The target was an amidohydrolase from Hyphomicrobiales, possibly a single domain of it.

Target sequence: MADTSARLFNCCTGHAAPDWKQFERLELAGCMDDPSEPGHTLGLLPAFKAKFFTIYGRFPEPDGTCEAITDVFYPLEALEVAAELALLSGLPVIVHPSLADC

Starting nanobody, numbered sequentially along the chain: QVQLVESGGGLVQAGGSLRLSCAASGRTSSILAMGWFRRAPGKEREFVATILPSNGSTFYTDSVKGRFTISRDHAKNTVSLQMNSLRPEDTAVYYCAALPLVVEAGLLILILYWGQGTRVTVSA

The two are predicted to dock like this:
Amino acid sequence: MADTSARLFNCCTGHAAPDWKQFERLELAGCMDDPSEPGHTLGLLPAFKAKFFTIYGRFPEPDGTCEAITDVFYPLEALEVAAELALLSGLPVIVHPSLADC
Amino acid sequence: QVQLVESGGGLVQAGGSLRLSCAASGRTSSILAMGWFRRAPGKEREFVATILPSNGSTFYTDSVKGRFTISRDHAKNTVSLQMNSLRPEDTAVYYCAALPLVVEAGLLILILYWGQGTRVTVSA
């Protein structure tokens, strides 16, 4: 049984909630590890190619980068986790189109 | 289009209990989560509790754990918040929230919808 902090925040330091005020929105995308660059992740994959799904916090412009919050193995579970993080943070979540087919 | 209507607020003495209810109507089939937030006087709205419709999982802010219980009646699209052992610091307007998956400006988005709020006052 996975605990709540590991489920919601496994990419965050100490599996603790981040400071939600730093982000303008959340995003959910399918991902895989980059086989050509160890330690890097390929994102924005269609669901049938993805090895996992990540919820990200998106920094506002001009930074525009993102920070991974949690990785989830199954697409329907990923939607549930995204919904819970949206409620906790009060932020909208962009669900990338590949997950619309799930 | 989701409409949320809260009820059950009122005045209660510290140590007392209240049960809030929220009814969802409209396009409720896409709602992935429902929950409660509150806004105390002079403060920002804060998360209180959530329940996921698909599996019934619940999550609470630390200050209400063990005192508040969120529950759902799937057949009636209602969510309730049983508030026990109330304290003066629980005084707030309580808002029901729902999180449908919608298409907005060509994007697939989870956006919060809010009810009008119901006032809870806990007297010392």

All structures and binding outcomes described here were computed rather than measured.

## Design 1: Leu99

Glycine in place of Leu99, in the binder's CDR3, impaired predicted binding. Neither this design nor its parent, the starting nanobody, could be placed reliably on the target, so no contact explained the loss.

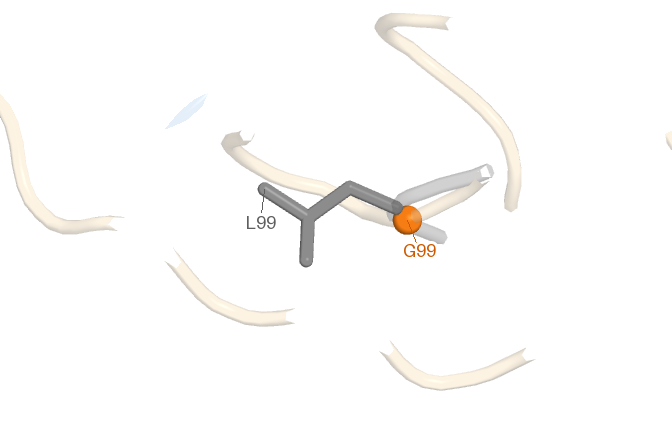
Glycine in place of Leu99, with the old binder overlaid on the new pose (old side chain gray, new orange; target residues, blue in close-ups, are too distant to appear). Each close-up shows one of several predicted models, with close polar atoms joined by dashes; the discussion ignores those that don't recur across predictions.

## Design 2: Leu99

Computationally, the binder carrying tyrosine in place of Leu99 bound less favorably than the parent. Its placement was also uncertain, but neither removing the side chain nor making it aromatic had helped, and leucine stayed.

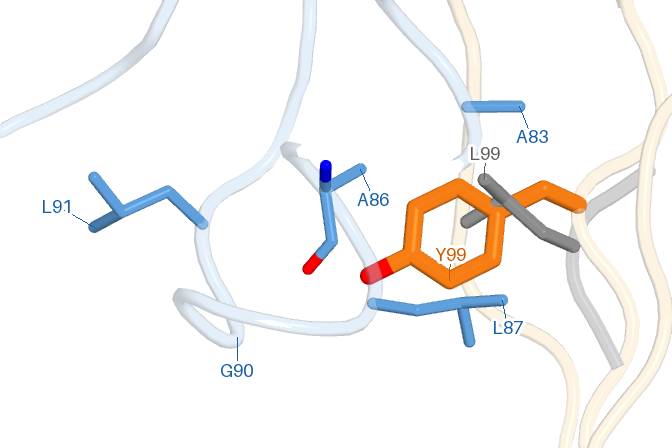
Tyrosine in place of Leu99, with target Ala83, Ala86 and Leu87.

## Design 3: Leu110 and Leu112

With valine in place of Leu110 and glycine in place of Leu112, predicted binding was reduced. Both swaps trimmed hydrophobic surface from CDR3, though without a dependable structure neither could be tied to a lost contact.

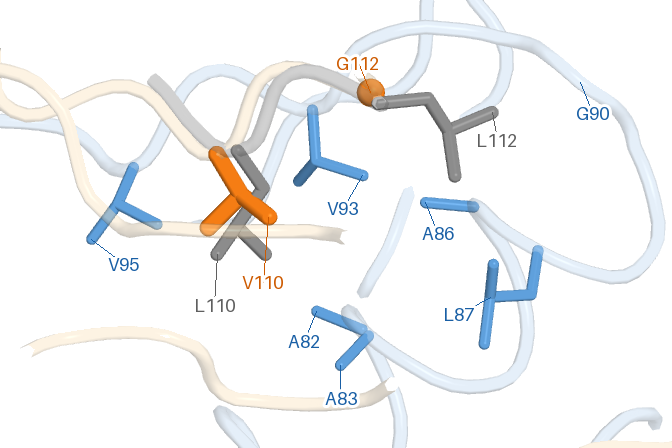
Valine in place of Leu110 and glycine in place of Leu112, with target Ala83, Leu87 and Val93.

## Design 4: Leu32, Ala97 and Leu110

With proline in place of Leu32 in CDR1, plus leucine in place of Ala97 and isoleucine in place of Leu110 in CDR3, modelled affinity moved downward. The interface remained undefined, leaving the cause open.

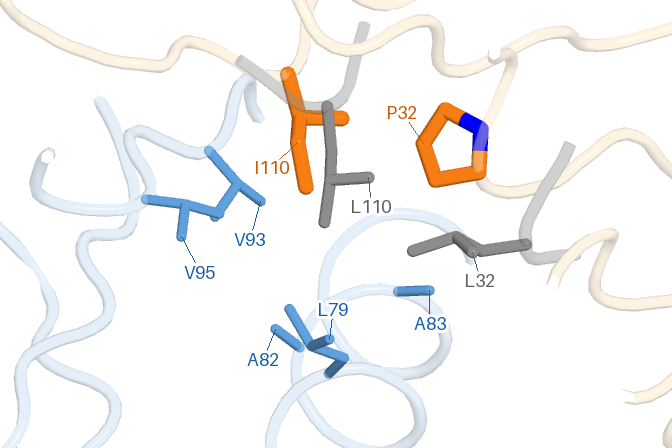
Isoleucine in place of Leu110 and proline in place of Leu32, with target Ala82, Ala83 and Val93.

## Design 5: Ser57, Leu101 and Leu110

Introduced together, lysine in place of Ser57, arginine in place of Leu101 and phenylalanine in place of Leu110 had little effect on predicted binding. Adding positive charge to CDR2 and CDR3, along with an aromatic ring, produced no settled binding mode. The starting nanobody remained the parent.

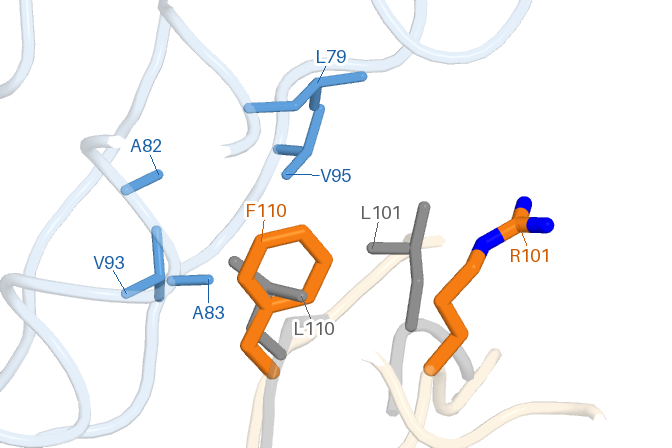
Phenylalanine in place of Leu110 and arginine in place of Leu101, with target Ala82, Ala83 and Val93.

## Design 6: Phe59

Computationally, the binder carrying leucine in place of Phe59, in CDR2, bound more favorably than the parent. It now took a defined position, against the target helix around Ala83 and the strand around Val93. Leu59 itself only grazed target Thr4, so the smaller, flexible side chain may have helped by letting the rest of the binder settle. This design became the parent.

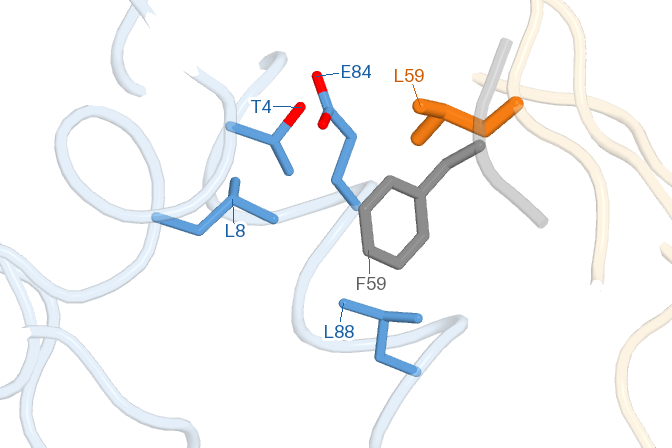
Leucine in place of Phe59, with target Thr4, Leu8, Glu84 and Leu88.

## Design 7: Leu110

With phenylalanine in place of Leu110, predicted binding was greatly reduced. In the parent, Leu110 nestled against target Ala82, Ala83, Val93 and Val95, and its backbone hydrogen-bonded to that of Val93. The swap left no reliable pose, suggesting that this hollow between helix and strand suited leucine better than a bulky, rigid ring.

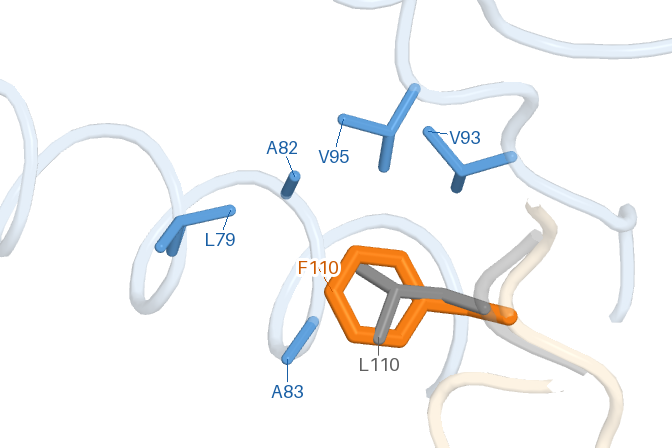
Phenylalanine in place of Leu110, with target Ala82, Ala83, Val93 and Val95.

## Design 8: Leu52 and Leu110

With methionine in place of Leu52 and phenylalanine in place of Leu110, modelled affinity fell steeply. Leu52, in CDR2, had rested against target Glu84, whereas the new binder had no clear placement. Phe110 had been damaging alone, so methionine's effect could not be judged.

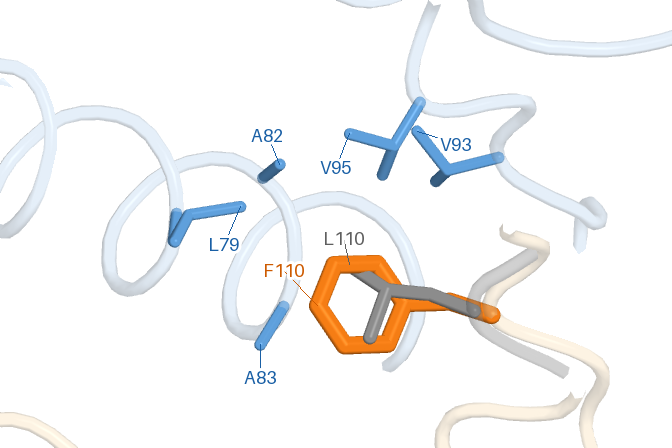
Phenylalanine in place of Leu110, with target Leu79, Ala82 and Val93.

## Design 9: Leu99 and Leu110

Methionine in place of Leu99 and glycine in place of Leu110 severely impaired predicted binding, and the pose became uncertain. Leu99 had covered target Ala83 and Ala86, whose small side chains allow a close approach to the helix. Glycine presumably emptied the neighboring hollow, though the two swaps were not separated.

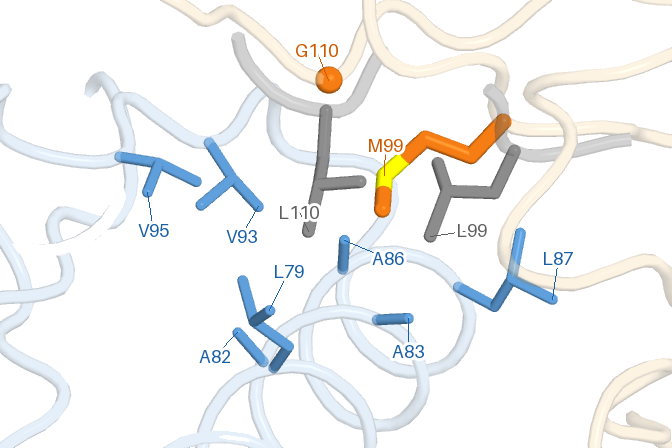
Glycine in place of Leu110 and methionine in place of Leu99, with target Ala83, Ala86 and Val93.

## Design 10: Ile109

Computationally, the binder carrying serine in place of Ile109, in CDR3, bound far less favorably than the parent. Ile109 had only brushed target Pro92, Val93 and Ile94, hardly enough to explain why the defined pose disappeared. Its beta-branched side chain may have favored an extended backbone for pairing with the target strand.

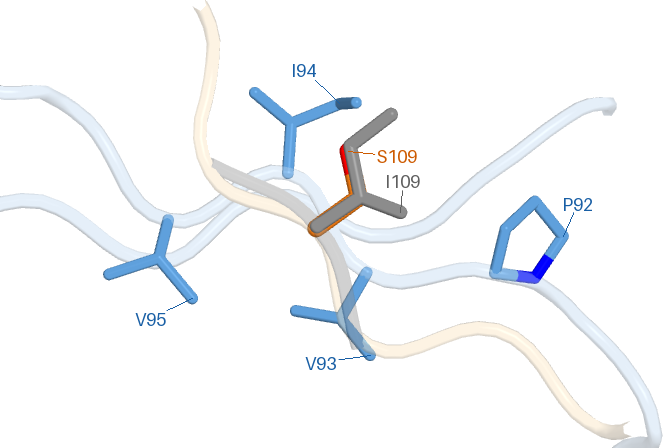
Serine in place of Ile109, with target Pro92, Val93 and Ile94.

## Design 11: Leu59, Ile109 and Ile111

With phenylalanine in place of Leu59, threonine in place of Ile109 and glutamate in place of Ile111, predicted binding was sharply reduced. No dependable complex emerged. The design undid the helpful swap at position 59 and put a charge where Ile111 had lain against target Pro92, either of which could have contributed.

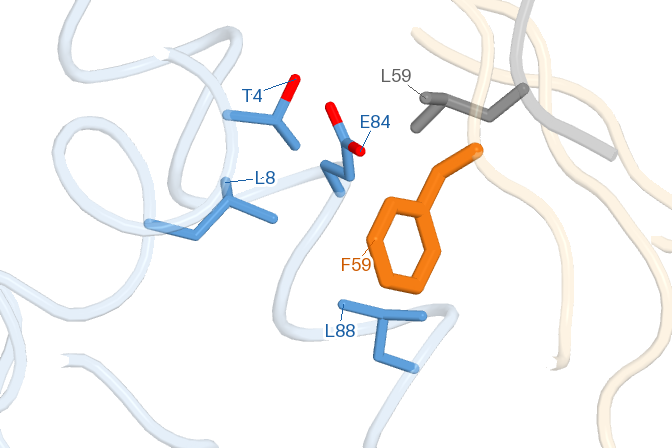
Phenylalanine in place of Leu59, with target Thr4, Glu84 and Leu88.

## Design 12: Leu52, Ile109 and Leu110

With methionine in place of Leu52, threonine in place of Ile109 and phenylalanine in place of Leu110, modelled affinity dropped far below the parent's. Contacts with the target helix and strand could no longer be assigned. Threonine thus did not rescue the pair of swaps from design 8.

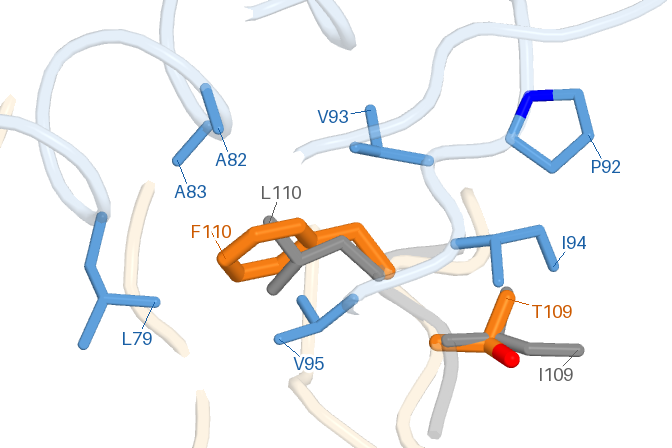
Phenylalanine in place of Leu110 and threonine in place of Ile109, with target Ala82, Pro92 and Val93.

## Design 13: Leu52, Leu59 and Leu99

Glutamate in place of Leu52, tyrosine in place of Leu59 and phenylalanine in place of Leu99 strongly impaired predicted binding, leaving the placement unresolved. Glu52 may have been repelled by target Glu84, and the rings may have fitted poorly near target Thr4, Ala83 and Ala86. No single swap could be blamed.

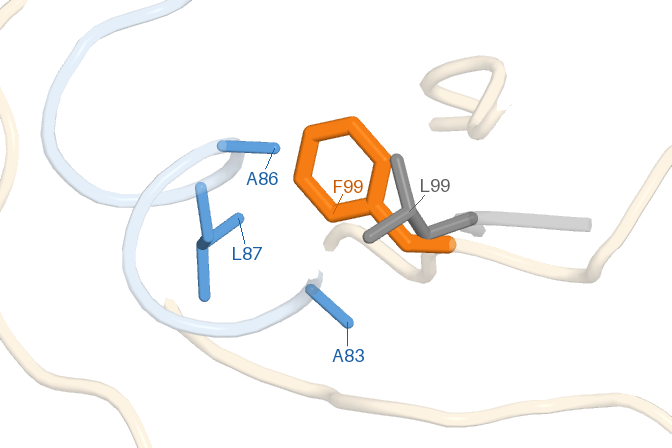
Phenylalanine in place of Leu99, with target Ala83, Ala86 and Leu87.

## Design 14: Leu59, Ile109 and Leu110

Computationally, the binder carrying phenylalanine in place of Leu59, threonine in place of Ile109 and phenylalanine in place of Leu110 bound much less favorably than the parent. It lacked a trustworthy pose, consistent with the single swaps that had favored leucine over phenylalanine at both 59 and 110.

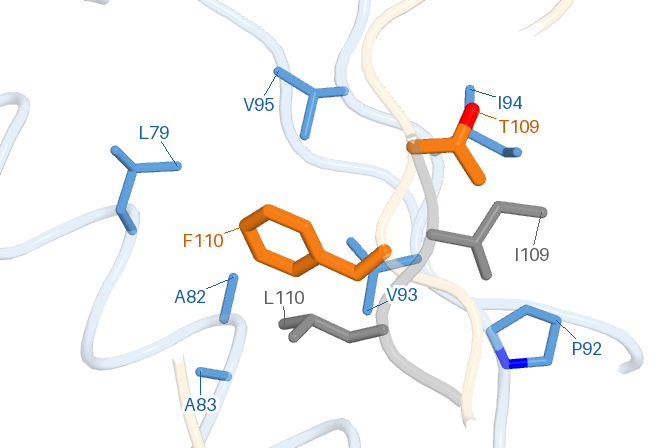
Phenylalanine in place of Leu110 and threonine in place of Ile109, with target Ala83, Val93 and Ile94.

## Design 15: Ser57, Ile109 and Leu112

With arginine in place of Ser57, threonine in place of Ile109 and phenylalanine in place of Leu112, predicted binding improved. Ser57 had made no lasting contact, whereas Arg57 formed a salt bridge with target Glu84 and lay against target Arg7, despite their like charges. Phe112 kept leucine's contacts with target Leu87 and Gly90 and also reached Ala86 and Leu91, suggesting room for a ring at the helix end. Thr109, beta-branched like isoleucine, retained a light touch on the strand.

Elsewhere, binder Leu52 met target Glu80, Asn55 hydrogen-bonded to that same glutamate, and Leu59 reached target Glu84. Binder Leu110 and Ile111 lost their packing against target Val95 and Pro92, respectively. All three swaps passed into the new parent, with their individual contributions unknown.

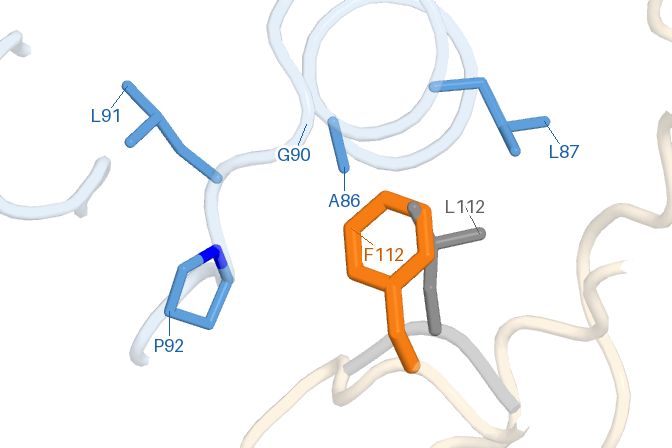
Phenylalanine in place of Leu112, with target Ala86, Leu87, Gly90 and Leu91.

## Design 16: Ala33 and Ala105

With glycine in place of Ala33 in CDR1 and glycine in place of Ala105 in CDR3, modelled affinity moved upward. Ala33 had pressed against target Leu87, which Gly33 only skimmed, and binder Phe47 also lost its packing there. Position 105 made no consistent contact before or after. The contacts did not explain the gain, and both swaps were kept.

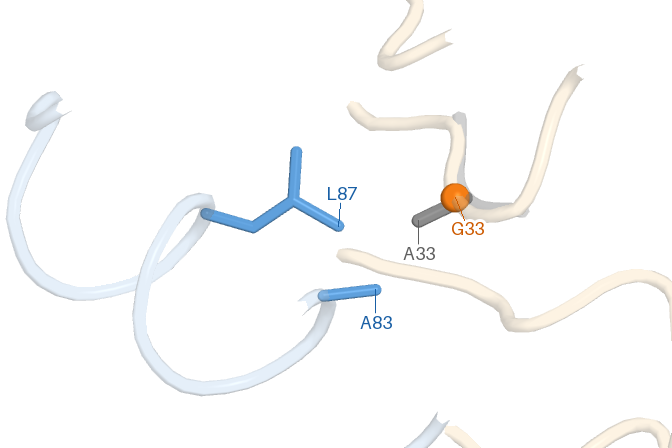
Glycine in place of Ala33, with target Ala83 and Leu87.

## What the predictions favored

Design 16 was the best overall, carrying Gly33, Arg57, Leu59, Gly105, Thr109 and Phe112. Its predicted binding was far better than the starting nanobody's, with moderate confidence in the interface.

Final sequence: QVQLVESGGGLVQAGGSLRLSCAASGRTSSILGMGWFRRAPGKEREFVATILPSNGRTLYTDSVKGRFTISRDHAKNTVSLQMNSLRPEDTAVYYCAALPLVVEGGLLTLIFYWGQGTRVTVSA

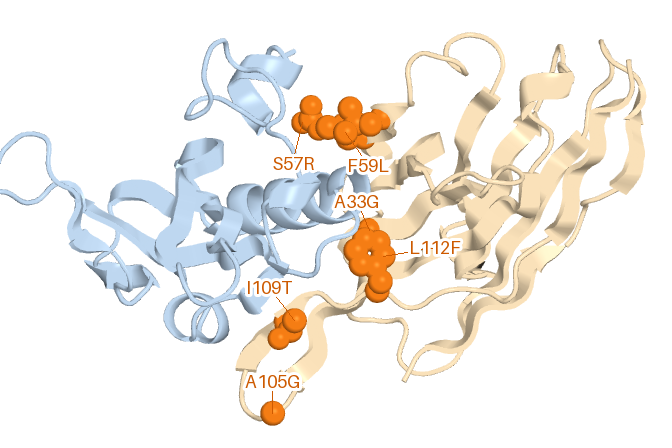
The final complex, with the target pale blue, the binder pale orange and side chains that differ from the start as orange spheres.

The predictions favored a hydrophobic CDR3 spanning the target's helix and strand. Binder Leu108 and Leu110 made backbone hydrogen bonds with target Val95 and Val93, respectively, while Leu99 and Leu110 covered the helix alanines and Phe112 lay over the helix end. Binder Phe37 and Thr50 met target Leu87, and binder Phe47 and Leu59 met target Leu88. CDR2 served the charged edge: Ser54 and Asn55 hydrogen-bonded to target Glu80, Leu52 lay across target Glu80 and Glu84, and Arg57 stayed against target Arg7, although its salt bridge was not evident in the final model.

The preferred side chains were leucine at binder positions 59, 99 and 110 and, more tentatively, a beta-branched residue at 109 and an aromatic one at 112. The predictions argued against phenylalanine at 59 or 110, glycine or tyrosine at 99, and serine at 109. Glutamate at 52 or 111 and smaller residues at 110 also looked unfavorable, but were tried only alongside other swaps.